Swapping side chains on a minibinder against a Blastopirellula DUF4347 protein

How should a small helical binder cover a patch of greasy side chains bordered by acids? That was the problem posed by this site on a DUF4347 domain-containing protein from Blastopirellula. Nonpolar groups favor burial, whereas carboxylates need water or a polar partner.

Target sequence: MSYGQMILLTAADPWDLERLEAHLCADCEAEPEIGMLISSSPEGARFLELQWEDWAIAVVYESGDIVRQESAEIAQSFAEFREDQERIANCSQRIIVMASDDPEMEHFHDFALLIESLEKLPGAVLFDPENETFS

Starting binder, 68 residues: RSREYDLILSKLTERVYEIAASGGSADQVRRHYRIAKNLAARVGSPELERELREVLERVVAEIERAAQ

The predicted pose of the binder on its target:
Amino acid sequence: MSYGQMILLTAADPWDLERLEAHLCADCEAEPEIGMLISSSPEGARFLELQWEDWAIAVVYESGDIVRQESAEIAQSFAEFREDQERIANCSQRIIVMASDDPEMEHFHDFALLIESLEKLPGAVLFDPENETFS
Amino acid sequence: RSREYDLILSKLTERVYEIAASGGSADQVRRHYRIAKNLAARVGSPELERELREVLERVVAEIERAAQ
């Protein structure tokens, strides 16, 4: 079972990985067995990793013109009847949550707790890019 | 019914009844439901989506009755 979530951060206040780490340390009830820390890929892309013995979640923060362009496309295509369509369209920062495979859904609850904590961020709008649906 | 169908249904059902038993809120149940619904959409079974909604409605009603 493969979990994923996009969170559009539609409020103007800028975020970053350090601020996200602080929020999750204070609020998130998920308890990664190994821990939570900011990591880097070999290419230098930074992400926040929550790690269990057999499972992990990567939380990626993205911002800028490409995010704004993709947010506008999402709003036009999938937010037609939402009252917040214009706020979504102008969004320039987002979080991408990606998890390693969980074939027995042993970590379903852990993923749900992380999303619950991220949903509390100001102006958070949850979008599933695979199904092209808002929550 | 596929293995994914049964797994999604059983895991949501287990989790939302645990939330209810531990004094959790309807909002917590709805969040778990939304995640399960997104997984169910990948299976493409309208029957699964209906069953997940029925579990949601049943557990939320129990939570709201207990809060009276």
């Amino acid at each position: 079972m493969s979990y994923g979530q996009m969170i559009l951060l539609t409020a103007a206040d800028p975020w970053d990985l350090e601020r996200l780490e602080a929020h999750l340390c204070a609020d998130c009830e998920a308890e990664p067995e190994i821990g939570m820390l900011i990591s880097s890929s070999p290419e230098g892309a930074r992400f926040l990793e929550l790690q269990w013995e057999d499972w992990a979640i990567a939380v990626v923060y993205e911002s800028g013109d490409i995010v704004r362009q993709e947010s506008a496309e999402i709003a036009q295509s999938f937010a037609e009847f939402r009252e917040d369509q214009e706020r979504i369209a102008n969004c320039s920062q987002r979080i991408i949550v990606m998890a390693s495979d969980d074939p027995e859904m042993e970590h379903f609850h852990d993923f749900a707790l992380l999303i619950e904590s991220l949903e509390k961020l100001p102006g958070a709008v949850l979008f599933d890019p695979e199904n092209e649906t808002f929550s | 019914r596929s293995r994914e169908y049964d797994l999604i249904l059983s895991k949501l059902t287990e989790r939302v009844y645990e939330i209810a038993a531990s004094g959790g809120s309807a909002d917590q149940v709805r969040r778990h439901y939304r995640i399960a619904k997104n997984l169910a959409a990948r299976v493409g079974s309208p029957e699964l989506e209906r069953e997940l909604r029925e579990v949601l409605e049943r557990v939320v009603a129990e939570i709201e009755r207990a809060a009276q």

The binder's first helix lay along target M1, E104, M105, F108 and H109. Its second helix covered target F108, F111, A112 and I115 and reached the acidic E116, E119, D128 and E130. All structures and outcomes here were computed, and none was measured. Each variant was made from, and compared with, the best design so far, called the current lead.

1. The H32E variant showed reduced predicted binding. Binder H32, on the second helix, had rested against target F108 and A112. Glutamate put a negative charge near target E116, which also lost its salt bridge to binder R31. Charge repulsion and lost packing were the likely costs.

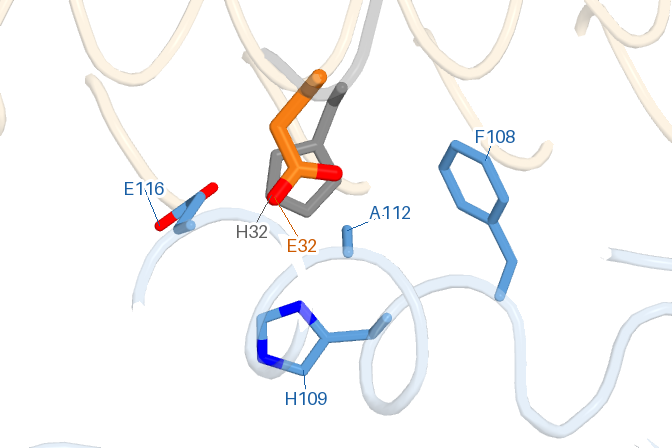
H32E near target F108, A112 and E116, with the old side chain gray, the new one orange and target residues blue. Dashes in these pictures mark polar contacts in a single prediction; the text goes by what most predictions agree on, which may be fewer bonds.

2. N38R lowered the computed affinity sharply. Binder N38, further along that helix, had touched target D128 and hydrogen-bonded to N131 through the backbone. Arginine gave up that bond but formed a salt bridge with target D128 and hydrogen bonds to Q5 and the G4 backbone. These attractive contacts did not explain the loss; the long side chain may have been hard to accommodate.

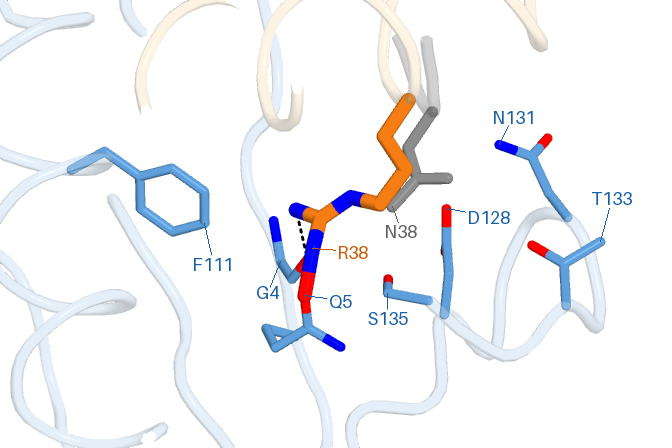
N38R with target G4, Q5, D128 and N131.

3. L39I, compared with the current lead, was predicted to reduce affinity greatly. Isoleucine kept the second-helix leucine's contacts with target M1 and Y3 and added F108. However, binder R31 lost target E116, and binder R3 lost its hydrogen bond to the target P103 backbone. Branching close to the backbone may have shifted how the binder sat.

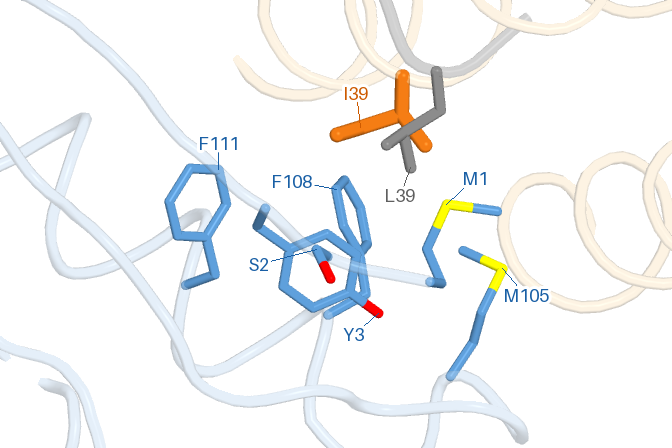
L39I with target M1, Y3 and F108.

4. With R15E/N38F, modelled affinity fell steeply. Binder E15, on the first helix, still touched target H109, while F38 moved from target D128 to F108 and F111. Binder R3, E4 and R31 all lost contacts, suggesting a disturbed fit that could not be pinned on either swap.

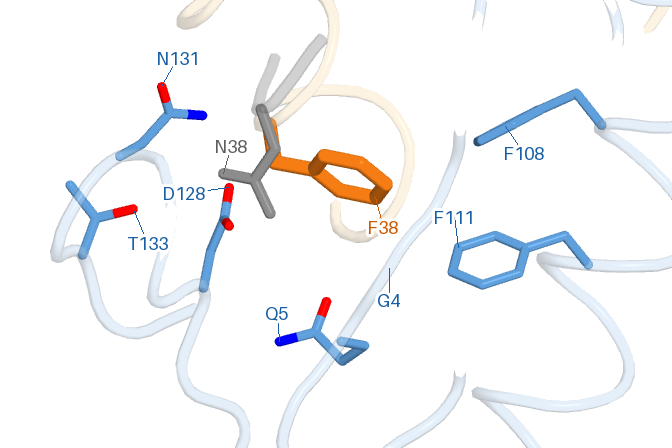
N38F with target F108, F111, D128 and N131.

5. The H32Y/N38F variant showed much weaker predicted binding. The original residues had contacted target F108, A112, D128 and N131, but the variant could not be placed reliably, so its contacts were unknown. N38F, shared with the previous variant, became a suspect.

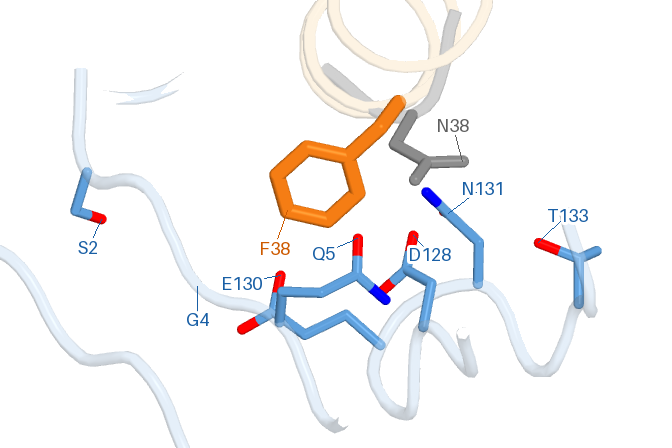
N38F near target Q5, D128 and N131.

6. R3M cut the expected affinity substantially. At the start of the first helix, binder R3 had formed a salt bridge with target E104 and a hydrogen bond to the P103 backbone. Neutral methionine made no lasting contact, and binder R31 lost its salt bridges too. The arginine probably anchored this end of the binder.

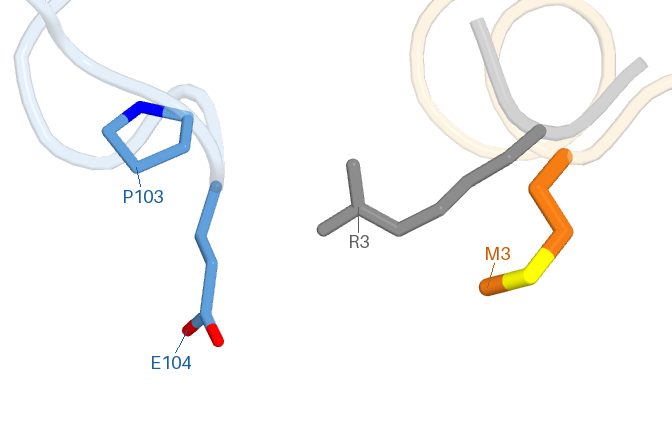
R3M beside target P103 and E104.

7. E4V/R42S was predicted to weaken binding greatly. Binder E4 had lain against target M1, while R42, late in the second helix, had paired with target E130 and hydrogen-bonded to the S2 backbone. No dependable binding geometry emerged, leaving the responsible swap unclear.

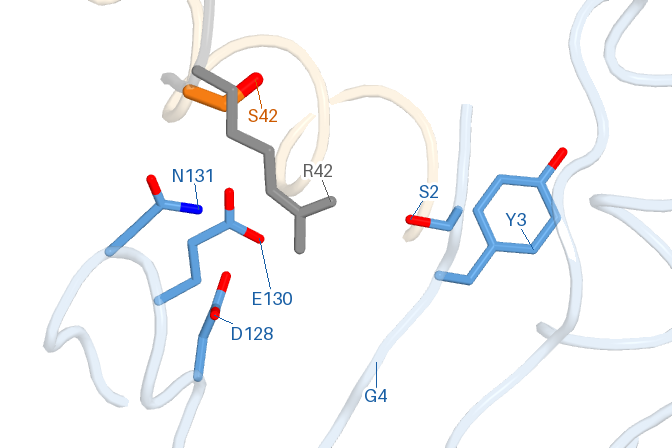
R42S near target S2 and E130.

8. With N38S, computed affinity was about the same. Serine kept the backbone hydrogen bond to target N131, and its hydroxyl bonded to target D128 and N131. A small polar group seemed to fit here without offering an advantage, so the binder kept N38.

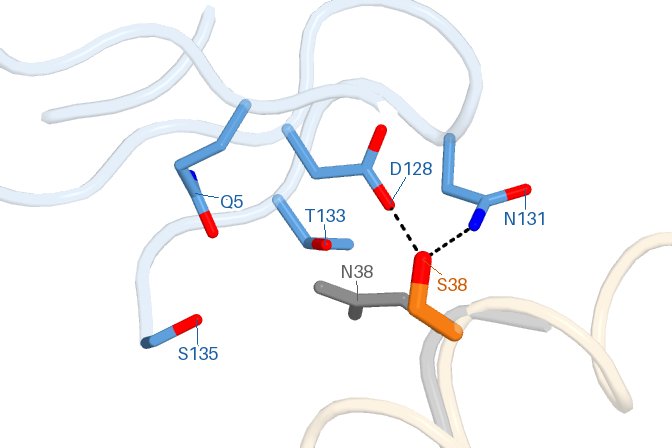
N38S with target D128 and N131.

9. The K11F variant showed far poorer predicted binding. Binder K11, on the first helix, had lain against target M105. Phenylalanine might seem a natural partner for methionine, but the complex could not be modelled with confidence. Perhaps a rigid ring could not fit where a flexible chain had.

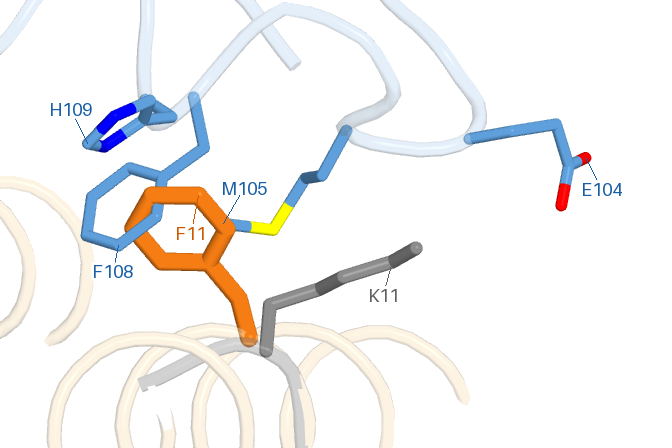
K11F, laid onto the earlier design's pose, near target E104, M105, F108 and H109.

10. R15V/A36W lowered the modelled affinity heavily. Valine kept contact with target H109, and tryptophan pressed on target F108, which the second-helix alanine had only grazed. Binder H32 moved off F108, and R31 lost its salt bridge to target E119. The large ring may have displaced its neighbors, although neither swap was tested alone.

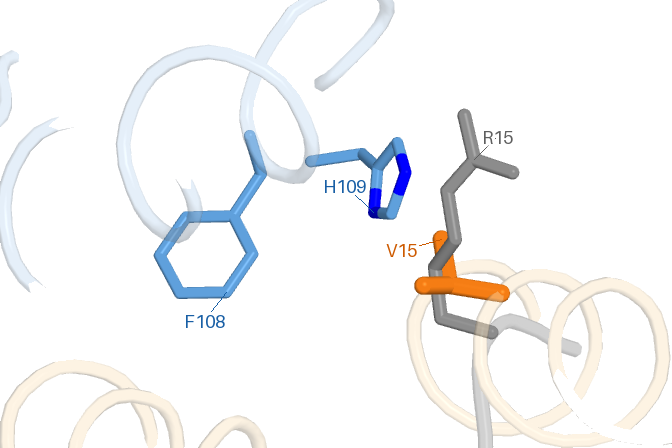
R15V with target F108 and H109.

11. N38A was predicted to roughly preserve affinity and was not carried forward. Alanine gave up contact with target D128 but retained the backbone hydrogen bond to N131. Together with serine, this suggested that the binder's asparagine side chain contributed little.

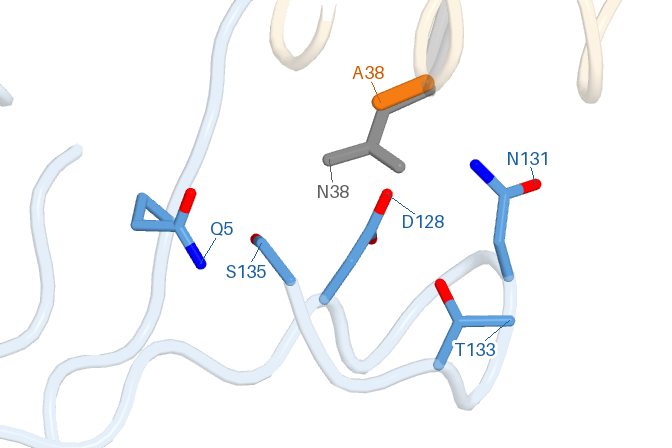
N38A with target D128 and N131.

12. With R15E/H32Y, predicted affinity rose, and this variant became the current lead. Binder E15 still met target H109, and Y32 still covered target F108 and A112. Binder L12 and L39 gained contact with target M105, although R3 and R31 lost some interactions. Tyrosine offers a broader face for packing, and glutamate may suit a neighboring histidine better than arginine does, but the credit could not be divided. Each swap had earlier fared badly alongside N38F, deepening suspicion of that phenylalanine.

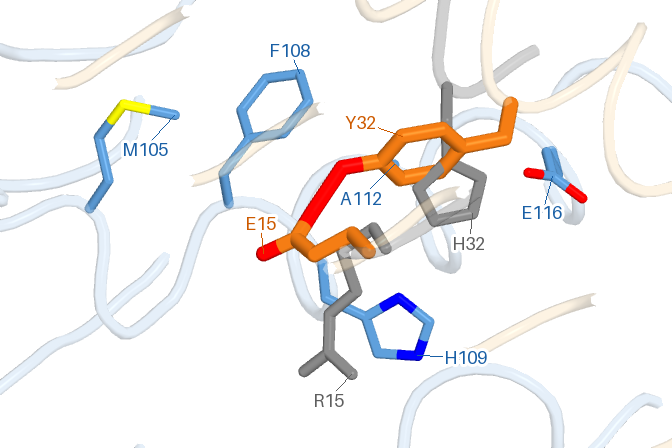
R15E/H32Y with target M105, F108, H109 and A112.

13. The E15V/A36Y variant showed greatly reduced predicted binding. Valine lost steady contact with target H109. Tyrosine extended the alanine's contact with target F108 to M105, while binder L12 lost both. As in variant 10, a large ring at binder position 36 came with a neighbor leaving F108, but valine at 15 was again an alternative culprit.

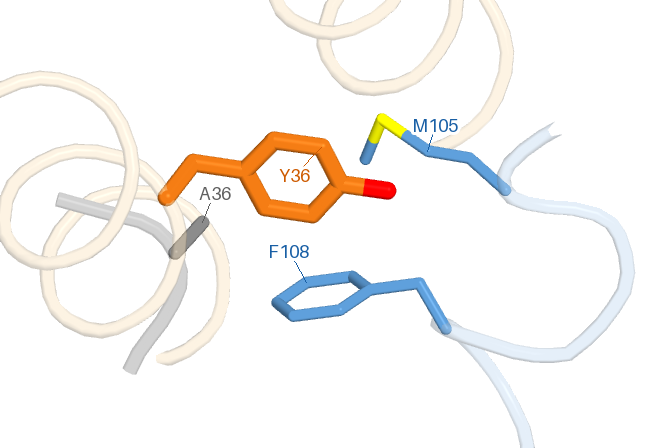
A36Y with target M105 and F108.

14. R34Y raised the computed affinity and joined R15E/H32Y in the current lead. On the second helix, tyrosine gave up the arginine's salt bridge to target E119 but stayed against S135. Binder R3 regained its hydrogen bond to the target P103 backbone, E15 reached target F108, and R31 returned to target E116, while a few other contacts lapsed. The ring may have seated the binder better, with R31 available to pair with E119.

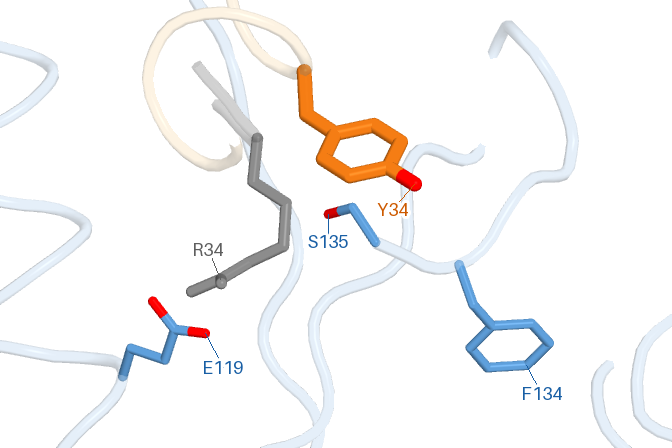
R34Y with target E119, F134 and S135.

15. A41G/R42E was predicted to leave affinity about unchanged, and the current lead stood. Glycine, like alanine, only brushed target N131. Glutamate lost the arginine's salt bridge to target E130 and its hydrogen bond to the S2 backbone. Those interactions were apparently dispensable, which shifted suspicion in variant 7 toward E4V.

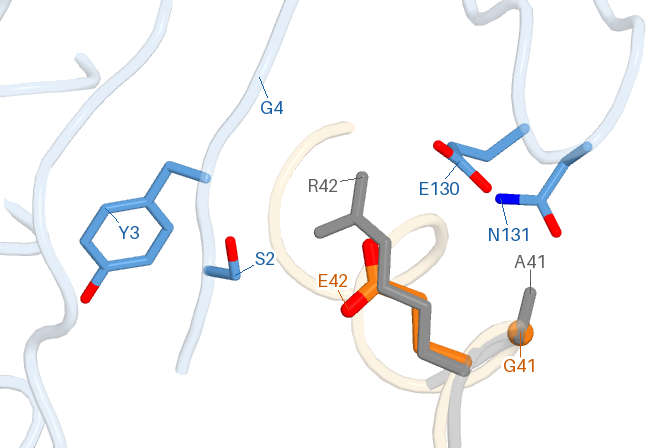
A41G/R42E near target S2, E130 and N131.

16. With E15D/R31H, expected affinity dropped sharply. Binder E15 had touched target F108 and hydrogen-bonded to H109, but the shorter aspartate scarcely reached either. On the second helix, H31 lost the arginine's contact with target I115 and replaced its E119 salt bridge with a hydrogen bond. Lost reach, lost charge or both could have been responsible.

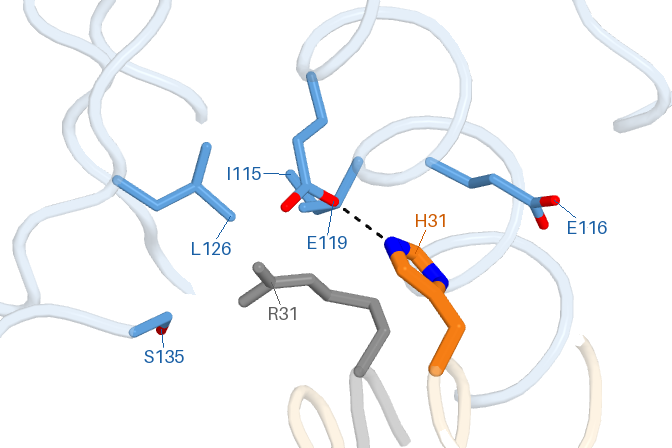
R31H with target I115, E116 and E119.

17. The Y34F variant showed essentially unchanged predicted binding, so the binder kept Y34. Phenylalanine sat against target S135 as tyrosine had, suggesting that the ring mattered more than its hydroxyl.

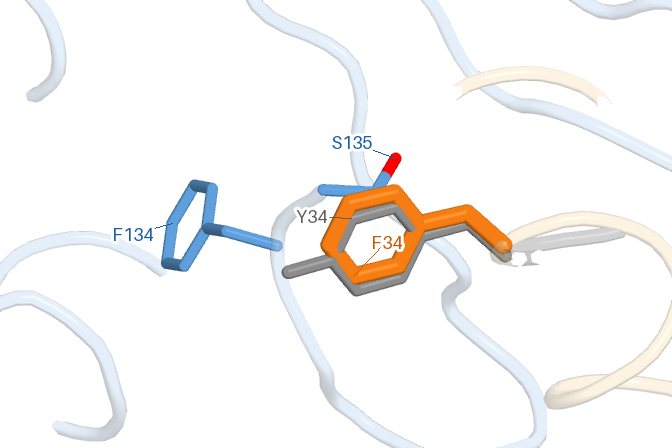
Y34F with target F134 and S135.

18. E4Y/A41Q lowered the modelled affinity greatly. Binder E4 had touched target M1, and A41 had just skimmed target N131, but no trustworthy pose was found for their replacements. This echoed variant 7, which also removed E4, though again with a second swap.

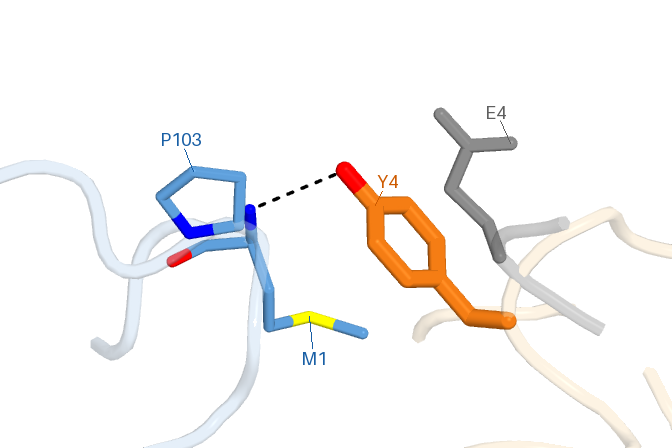
E4Y near target M1 and P103.

19. R31H/N38T was predicted to reduce affinity greatly. Histidine contacted target A112, I115 and E116 but again traded the E119 salt bridge for a hydrogen bond. Threonine kept only a backbone bond to target N131, losing the asparagine's contact with D128. Since alanine had been tolerated with that same lone bond, the lost charge at binder position 31 or threonine's branching seemed likelier causes.

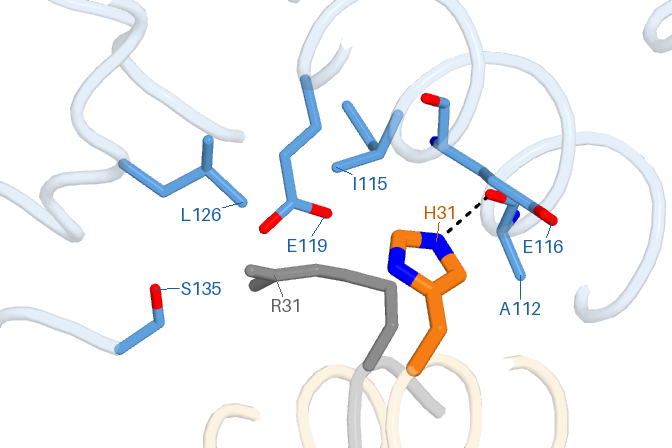
R31H with target A112, I115, E116 and E119.

The best design overall was variant 14, carrying R15E/H32Y/R34Y. It had a confidently modelled interface and was predicted to bind far better than the starting design.

Final binder: RSREYDLILSKLTEEVYEIAASGGSADQVRRYYYIAKNLAARVGSPELERELREVLERVVAEIERAAQ

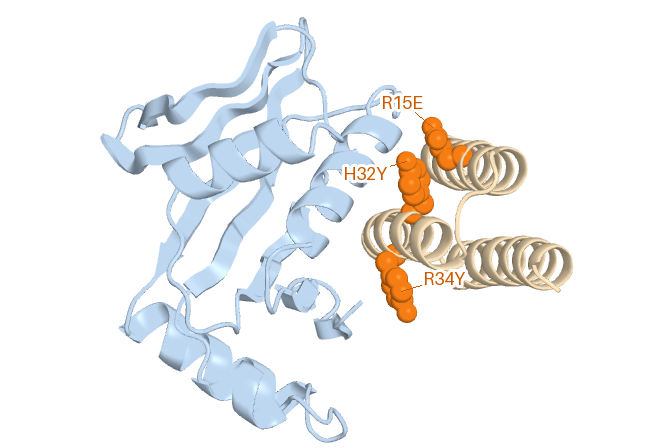
The final complex, with the target pale blue, the binder pale orange and the changed side chains as orange spheres.

For this target, the predictions favored nonpolar packing around its M1, Y3, M105, F108, F111 and A112, supplied by binder L7, I8, L12, I35 and L39, with flexible K11 alongside. They favored an aromatic ring at binder position 34 and the combination of E15 and Y32 against target F108 and H109. At the acidic rim, they favored keeping binder R3 beside target E104 and, less certainly, R31 beside target E119. Binder position 38 accepted asparagine, serine or alanine, and the R42 salt bridge appeared optional.

The predictions argued against glutamate at binder position 32, arginine at 38, isoleucine at 39 and phenylalanine at 11. Evidence from paired swaps also counseled against replacing E4, shortening residue 15 or putting large rings at 36 or 38. Extra contacts at one position were a poor guide to predicted affinity, and often came with losses elsewhere along the two helices.